Swapping side chains on a nanobody against a GSKIP domain protein

The target is a GSKIP domain-containing protein from Sistotremastrum: MGDFYRDEMTRALSEQSYGISAYSISTSSRMDADAEVTILEGSKCTIHLNCNGYKLVAAAPAIPNTTTGVIYENMEELLQAVSPLFLKKRGELLVAKLNSRQRR

The starting binder is a nanobody: QVQLQESGGGLVQPGGSLRLSCIASGRITSSYLLGWFRQVPGKERTFVSGILVLFGETYYVNSVKGRFTISRDRAKNTVYLQMNSLKPEDTAVYYCAAINISKELIYWGQGTQVTVSS

The predicted pose of the binder on its target:
Amino acid sequence: MGDFYRDEMTRALSEQSYGISAYSISTSSRMDADAEVTILEGSKCTIHLNCNGYKLVAAAPAIPNTTTGVIYENMEELLQAVSPLFLKKRGELLVAKLNSRQRR
Amino acid sequence: QVQLQESGGGLVQPGGSLRLSCIASGRITSSYLLGWFRQVPGKERTFVSGILVLFGETYYVNSVKGRFTISRDRAKNTVYLQMNSLKPEDTAVYYCAAINISKELIYWGQGTQVTVSS
């Protein structure tokens, strides 16, 4: 389908919306898609998806201790690598799930 | 690989205090939740308390809030659970756990018995 990468990017980002400020699909083709993602830290990230996976192309402002060009298998792994606050949100959700199972 | 060793359990009267310790060996990164679970025979392990390594935020199940305090000594790679105002209902085997949030992988200690009885 000509929209596969756009649809996959949209699905991936919508599933991670709990841990990001905003996203939009900036470009797409049959072979790839780009998205602009504002992480909770405030940086605007350009994320590229193709058949090899997800990668961080650019960030403004730059993200300390982050390497562009690393390919991640999924959006979640990329966001955990570039956004400490995303990881914090995941931890909070985990604890909430663990607490909801508790009975006194 | 992470290995965990608990200590500090024992027999205590209601209203008493114990401090559990958990020494970790291996690499604990910022992606970990370190914590304590407890298990009564015949039931599954349940969450007691945790500390998120990245920011040091602490979490407690409602039944222990105000009575238990989790803390971490980063230099000793050790997690503590200070247990005050202990009740018979707190009797359980307490397990230290290291949860890698990024990889959804859990490492367990061997457990330490806490018995609260008059």
């Amino acid at each position: 389908m000509g929209d596969f990468y756009r649809d996959e990017m949209t699905r991936a980002l919508s599933e991670q919306s709990y841990g990001i400020s905003a996203y939009s699909i900036s470009t797409s083709s049959r072979m790839d898609a780009d998205a602009e993602v504002t992480i909770l830290e405030g940086s605007k990230c350009t994320i590229h998806l193709n058949c090899n996976g997800y990668k961080l192309v650019a960030a403004a402002p730059a993200i300390p201790n982050t390497t562009t060009g690393v390919i991640y298998e999924n959006m979640e792994e990329l966001l955990q690598a570039v956004s400490p606050l995303f990881l914090k949100k995941r931890g909070e959700l985990l604890v909430a799930k663990l607490n909801s199972r508790q009975r006194r | 690989q992470v290995q965990l060793q608990e200590s500090g359990g024992g027999l205590v009267q209601p209203g008493g205090s114990l401090r559990l310790s958990c020494i970790a060996s291996g690499r604990i990164t910022s992606s970990y939740l370190l914590g304590w679970f407890r298990q009564v025979p015949g039931k599954e392990r349940t969450f007691v308390s945790g500390i998120l390594v990245l920011f040091g935020e602490t979490y407690y199940v409602n039944s222990v809030k105000g009575r238990f305090t989790i803390s971490r000594d980063r230099a000793k790679n050790t997690v503590y659970l200070q247990m005050n105002s202990l009740k018979p209902e707190d009797t359980a085997v307490y397990y230290c756990a290291a949860i890698n949030i990024s990889k959804e992988l859990i490492y367990w200690g061997q457990g330490t018995q806490v018995t609260v009885s008059s």

The nanobody sits against a helical stretch of the target. Its CDR loops cover target residues from P84 to V95, including K88 and R90, while its framework meets V95, L98, N99 and Q102. Numbering runs sequentially along each chain, with no antibody scheme. All structures and outcomes here are computed, and none has been checked by experiment. Each mutant swaps binder residues in the incumbent, the best design so far, and is compared with it.

1. Q: E57 in CDR2 forms a salt bridge with target K88 but lies near the like-charged E92. Would you expect E57G to loosen the hold? A: Yes, the predicted hold loosens, and the pose becomes uncertain. Losing the bridge, or adding backbone flexibility, probably outweighs any relief from repulsion.

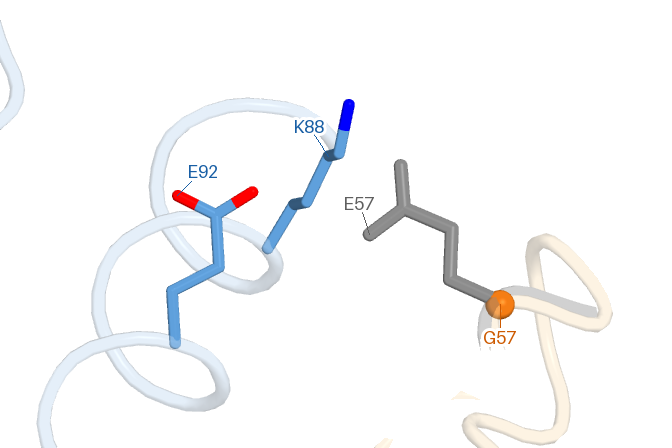
E57G overlaid on the earlier pose, with the old side chain gray, the new residue orange, and target K88 and E92 blue. Here and below, any dashes link polar atoms that lie close in one sampled model; the text goes by what most predictions agree on, which may be fewer bonds.

2. Q: S30 in CDR1 only grazes target L87. Does S30L make the binder stickier? A: No, it is modelled as about equally sticky, so the incumbent stays. Leucine also just brushes L87, and binder F47 loses contact with target N99.

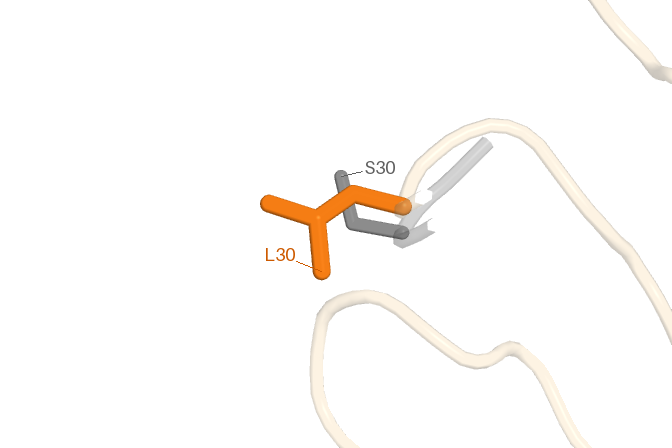
S30L, with no target residue near enough to draw.

3. Q: Y59 in CDR2 rests against target V95. Is binding impaired by Y59S? A: Yes, predicted binding is impaired, with no reliable pose. Serine is probably too small to replace the ring against valine.

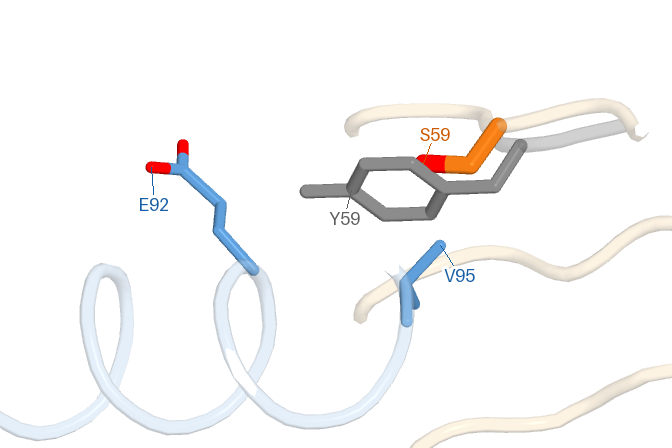
Y59S with target E92 and V95.

4. Q: L52 in CDR2 lies against target K88. Is L52Y expected to increase affinity? A: No, a decrease is expected, and the binder's placement is unclear. The ring may be too bulky for this spot.

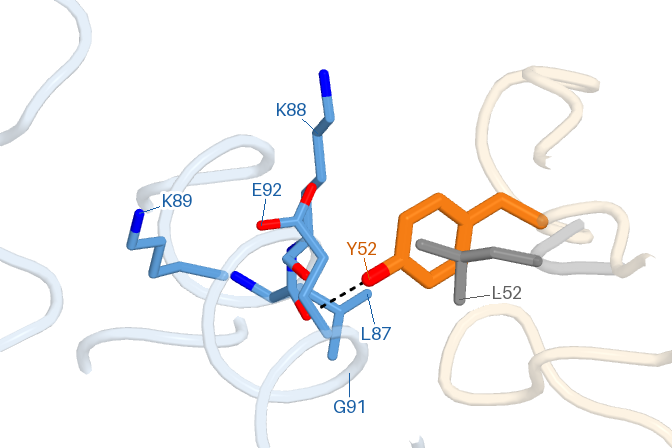
L52Y with target L87, K88, K89, G91 and E92.

5. Q: L33 in CDR1 touches target V95, and L52 touches K88. Does L33H/L52E strengthen binding? A: No, predicted binding gets far weaker, without a dependable pose. Both swaps put polar groups in place of greasy ones, but their effects can't be separated here.

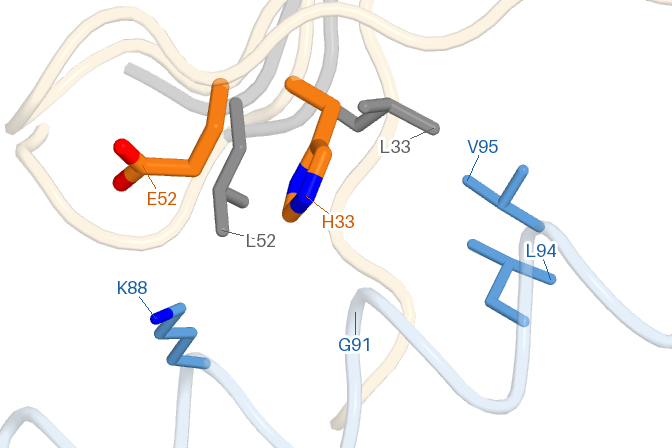
L33H/L52E overlaid on the earlier pose, with target K88, G91, L94 and V95.

6. Q: F55 in CDR2 covers target P84, L85 and K88. Should F55H keep, gain or lose binding? A: It is predicted to lose binding, and its pose is doubtful. Histidine likely gives up hydrophobic contact without offering much to the lysine.

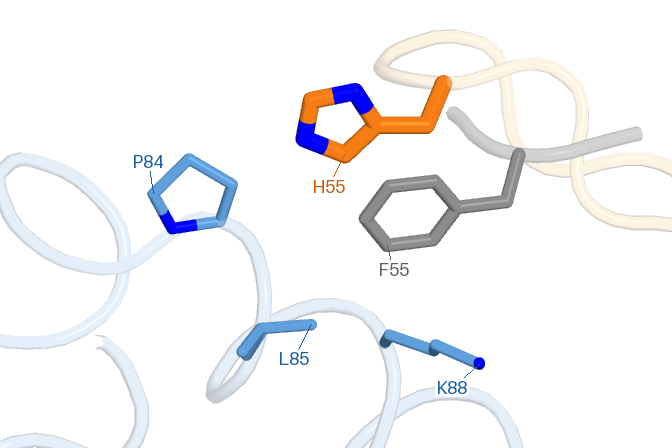
F55H with target P84, L85 and K88.

7. Q: Would you expect F55D, replacing the same ring over P84, L85 and K88, to loosen the hold? A: No, the predicted hold tightens, and this becomes the incumbent. D55 forms a salt bridge with K88, and binder L54 now touches that lysine too. Pairing the charge seems worth more than the ring's broader coverage.

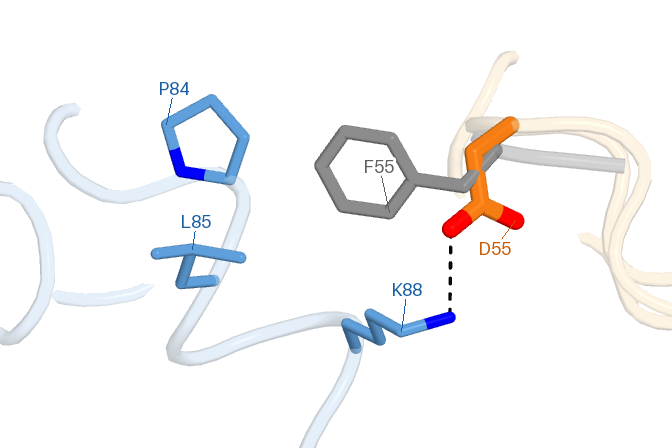
F55D with target P84, L85 and K88.

8. Q: S31 in CDR1 makes glancing contact with target L87. Does S31M make the binder stickier? A: No, it is modelled as far less sticky, with no settled pose. There may be little room for a long side chain.

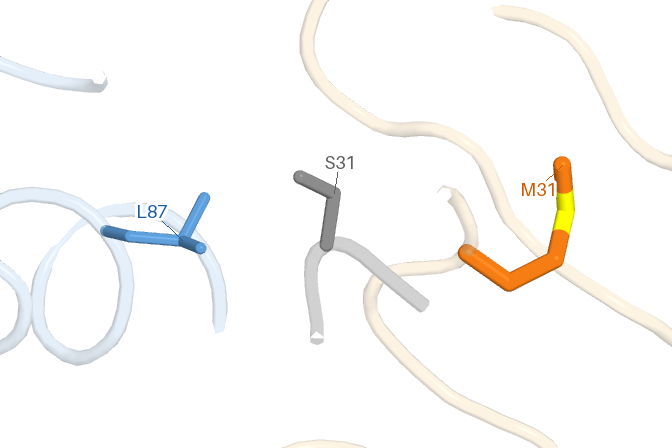
S31M overlaid on the earlier pose, with target L87.

9. Q: Y59 still leans on target V95. Is binding impaired by Y59N? A: Yes, in the prediction it is. Asparagine reaches V95, but binder L52 loses its contact with K88. The ring may help support neighboring contacts.

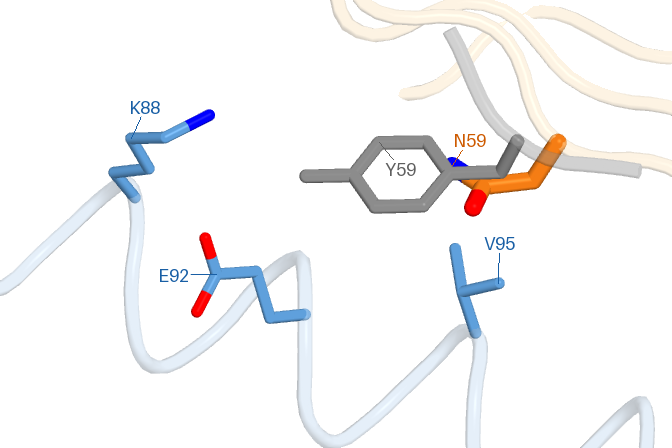
Y59N with target K88, E92 and V95.

10. Q: Is Y59A, at the same contact with V95, expected to increase affinity? A: No, a large decrease is expected, and the pose is unreliable. Serine, asparagine and alanine all fall short, suggesting that tyrosine's size matters.

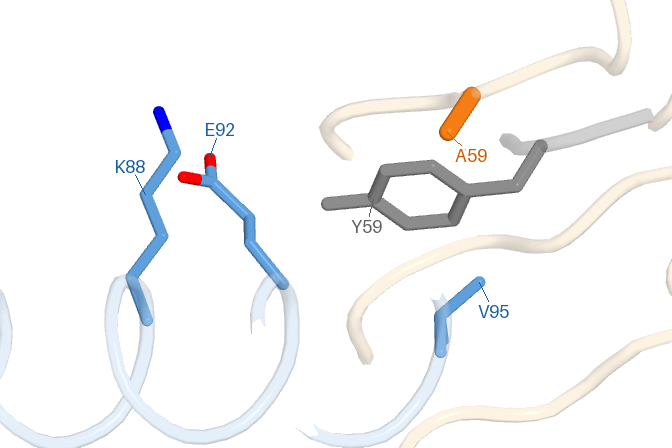
Y59A with target K88, E92 and V95.

11. Q: S102 in CDR3 skims target Q80, L87 and R90. Does S102T strengthen binding? A: No, predicted binding stays about the same, and the incumbent stands. Threonine nestles against Q80 and hydrogen-bonds to it, yet these contacts bring no clear gain.

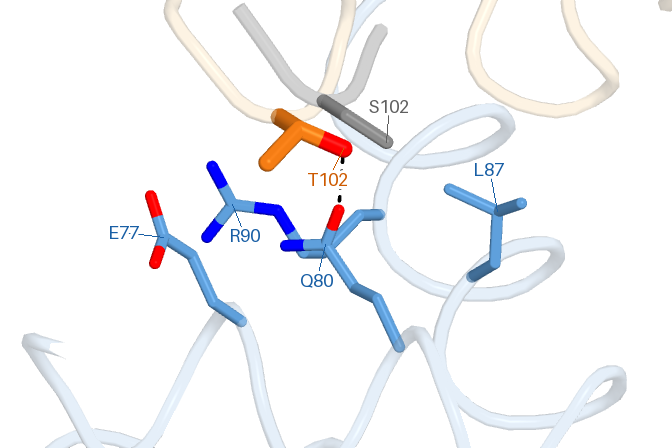
S102T with target E77, Q80, L87 and R90.

12. Q: D55 pairs with target K88, while I101 in CDR3 touches L87, R90 and G91 and makes a backbone hydrogen bond to R90. Should D55Q/I101M keep, gain or lose binding? A: A large loss is predicted, with no trustworthy pose. Glutamine cannot form the salt bridge, but methionine may contribute to the loss too.

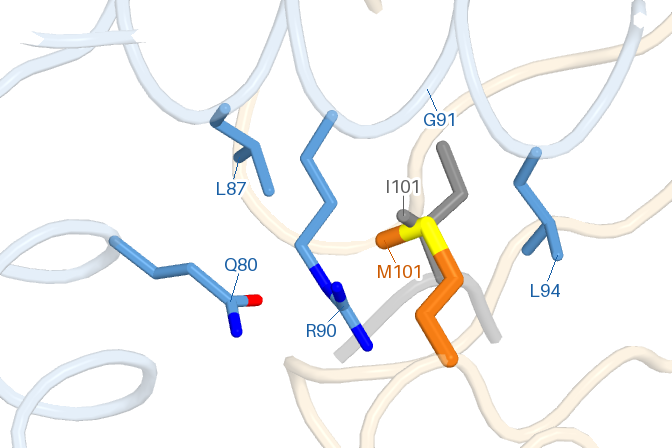
I101M with target Q80, L87, R90, G91 and L94.

13. Q: Would you expect D55Y, replacing that partner of K88, to loosen the hold? A: Yes, it loosens in the model. Tyrosine lies against L85 and K88, and binder E57 gains contact with K88 as L54 loses it. The ring apparently cannot make up for the missing charge.

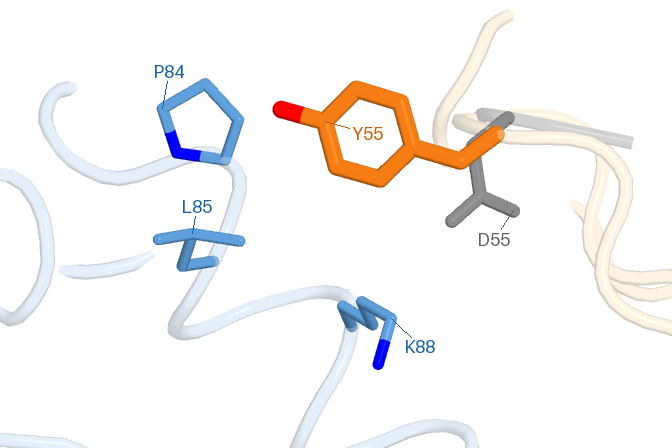
D55Y with target P84, L85 and K88.

14. Q: Does D55N, again at the salt bridge with K88, make the binder stickier? A: No, it is predicted to be far less sticky, and its placement is uncertain. Asparagine is nearly aspartate's shape but neutral, which points to charge as the key.

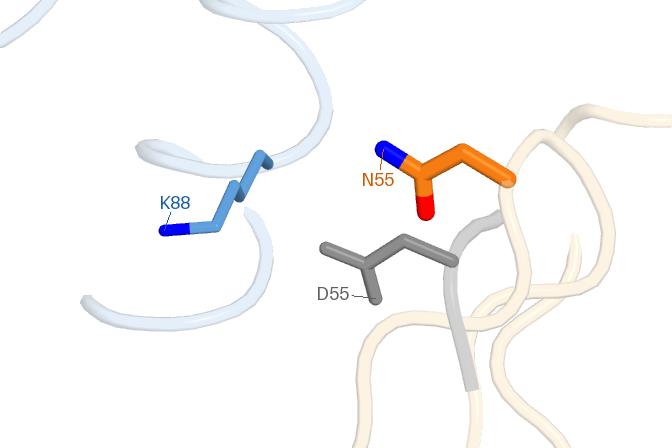
D55N with target K88.

15. Q: S30 grazes target L87, and L54 in CDR2 contacts P84 and K88. Is binding impaired by S30I/L54I? A: Not at all; predicted binding is enhanced, making this the incumbent. Both isoleucines rest on L87, I54 keeps P84 and K88, and binder L33 gains L94. Better coverage of L87 may explain it, though neither swap can be credited alone.

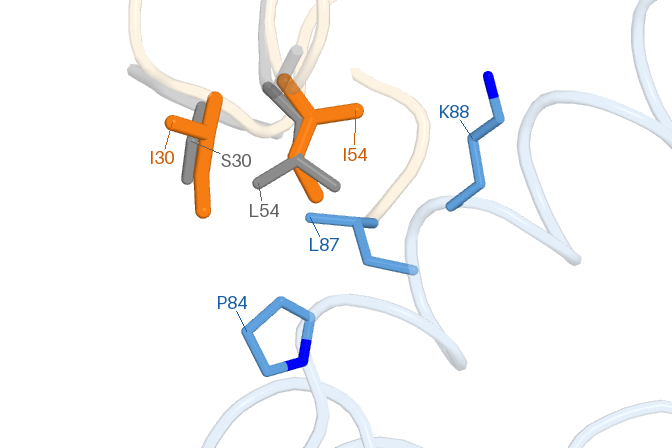
S30I/L54I with target P84, L87 and K88.

16. Q: L52 now only brushes target K88 and G91. Is L52E expected to increase affinity? A: No, a large decrease is expected, with no convincing pose. Despite the nearby lysine, another acid may be poorly accommodated near binder D55 and E57 and target E92.

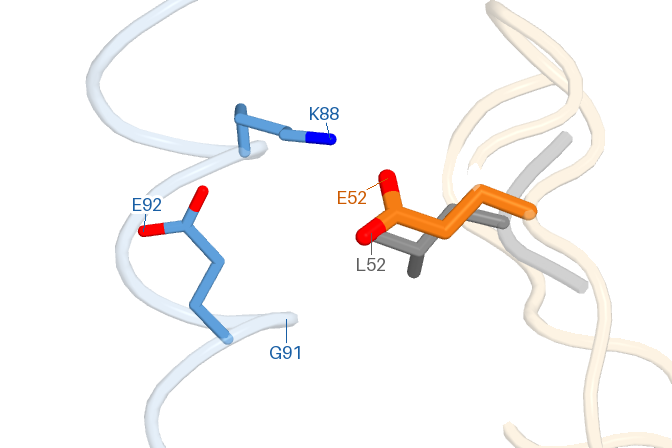
L52E overlaid on the earlier pose, with target K88, G91 and E92.

17. Q: S31 lightly touches target L87, and E57 bridges to K88 near E92. Does S31P/E57L strengthen binding? A: No, predicted binding gets far weaker, and the pose is unresolved. Proline may distort CDR1, and leucine removes a salt bridge; either could be responsible.

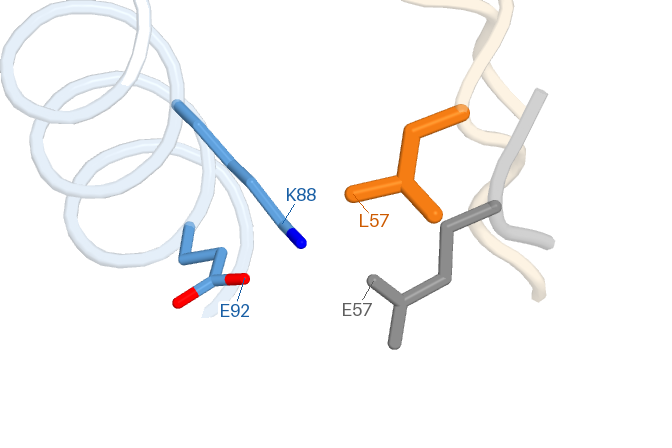
E57L with target K88 and E92.

18. Q: S102 now hydrogen-bonds to target Q80. Should S102V keep, gain or lose binding? A: It is predicted to gain, and becomes the incumbent. Valine contacts E76, E77 and Q80, and its backbone hydrogen-bonds to R90. Elsewhere, binder S31 hydrogen-bonds to Q80, Y59 hydrogen-bonds to K88, and K103 forms a salt bridge with E77. Since similarly shaped threonine made little difference in an earlier design, a nonpolar side chain may seat the loop better.

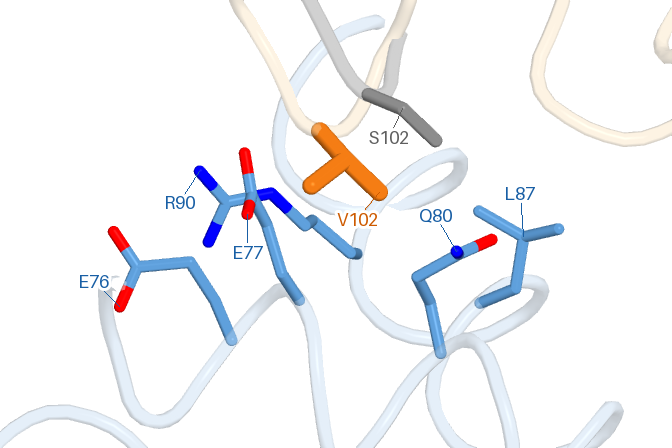
S102V with target E76, E77, Q80, L87 and R90.

19. Q: S31 now has that hydrogen bond to target Q80. Would you expect S31Y to loosen the hold? A: Yes, the predicted hold is far looser. Tyrosine lies against L87, but the bond to Q80 is gone and binder V102 loses E76 and E77. As with methionine, bulk seems to crowd this position.

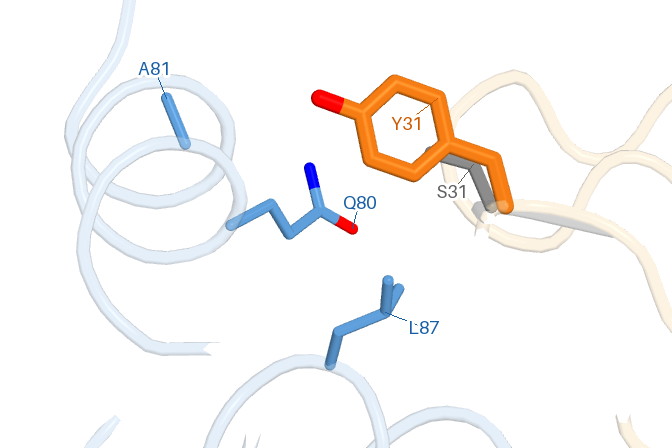
S31Y with target Q80, A81 and L87.

The best design overall carries S30I/L54I/F55D/S102V. It is predicted to bind far better than the start, with a confidently modelled interface.

Its sequence is: QVQLQESGGGLVQPGGSLRLSCIASGRITISYLLGWFRQVPGKERTFVSGILVIDGETYYVNSVKGRFTISRDRAKNTVYLQMNSLKPEDTAVYYCAAINIVKELIYWGQGTQVTVSS

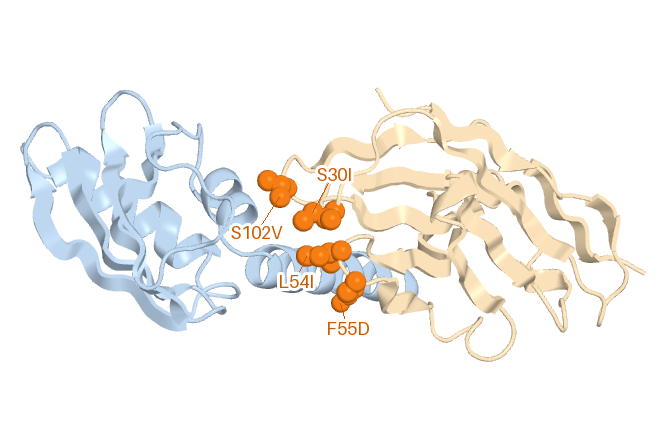
The final complex, with the target pale blue, the binder pale orange and the changed side chains as orange spheres.

So what does this target want? Around its K88, the predictions favor acids at binder positions 55 and 57, with leucine at 52 and the large Y59 ring reaching V95. Around its L87, they favor isoleucines at 30 and 54, tested only together, and a small serine at 31 that can bond to Q80. Near its E76, E77 and Q80, they favor valine at 102, alongside salt bridges from binder K103 to E77 and E104 to R90.

Binder L33, F37, F47, I99 and I101 supply hydrophobic contact along target L87, L94, V95 and L98, although none was swapped alone. The predictions argue against bulk at 31, tyrosine or an acid at 52, a smaller residue at 59, and removing the negative charge at 55 or 57.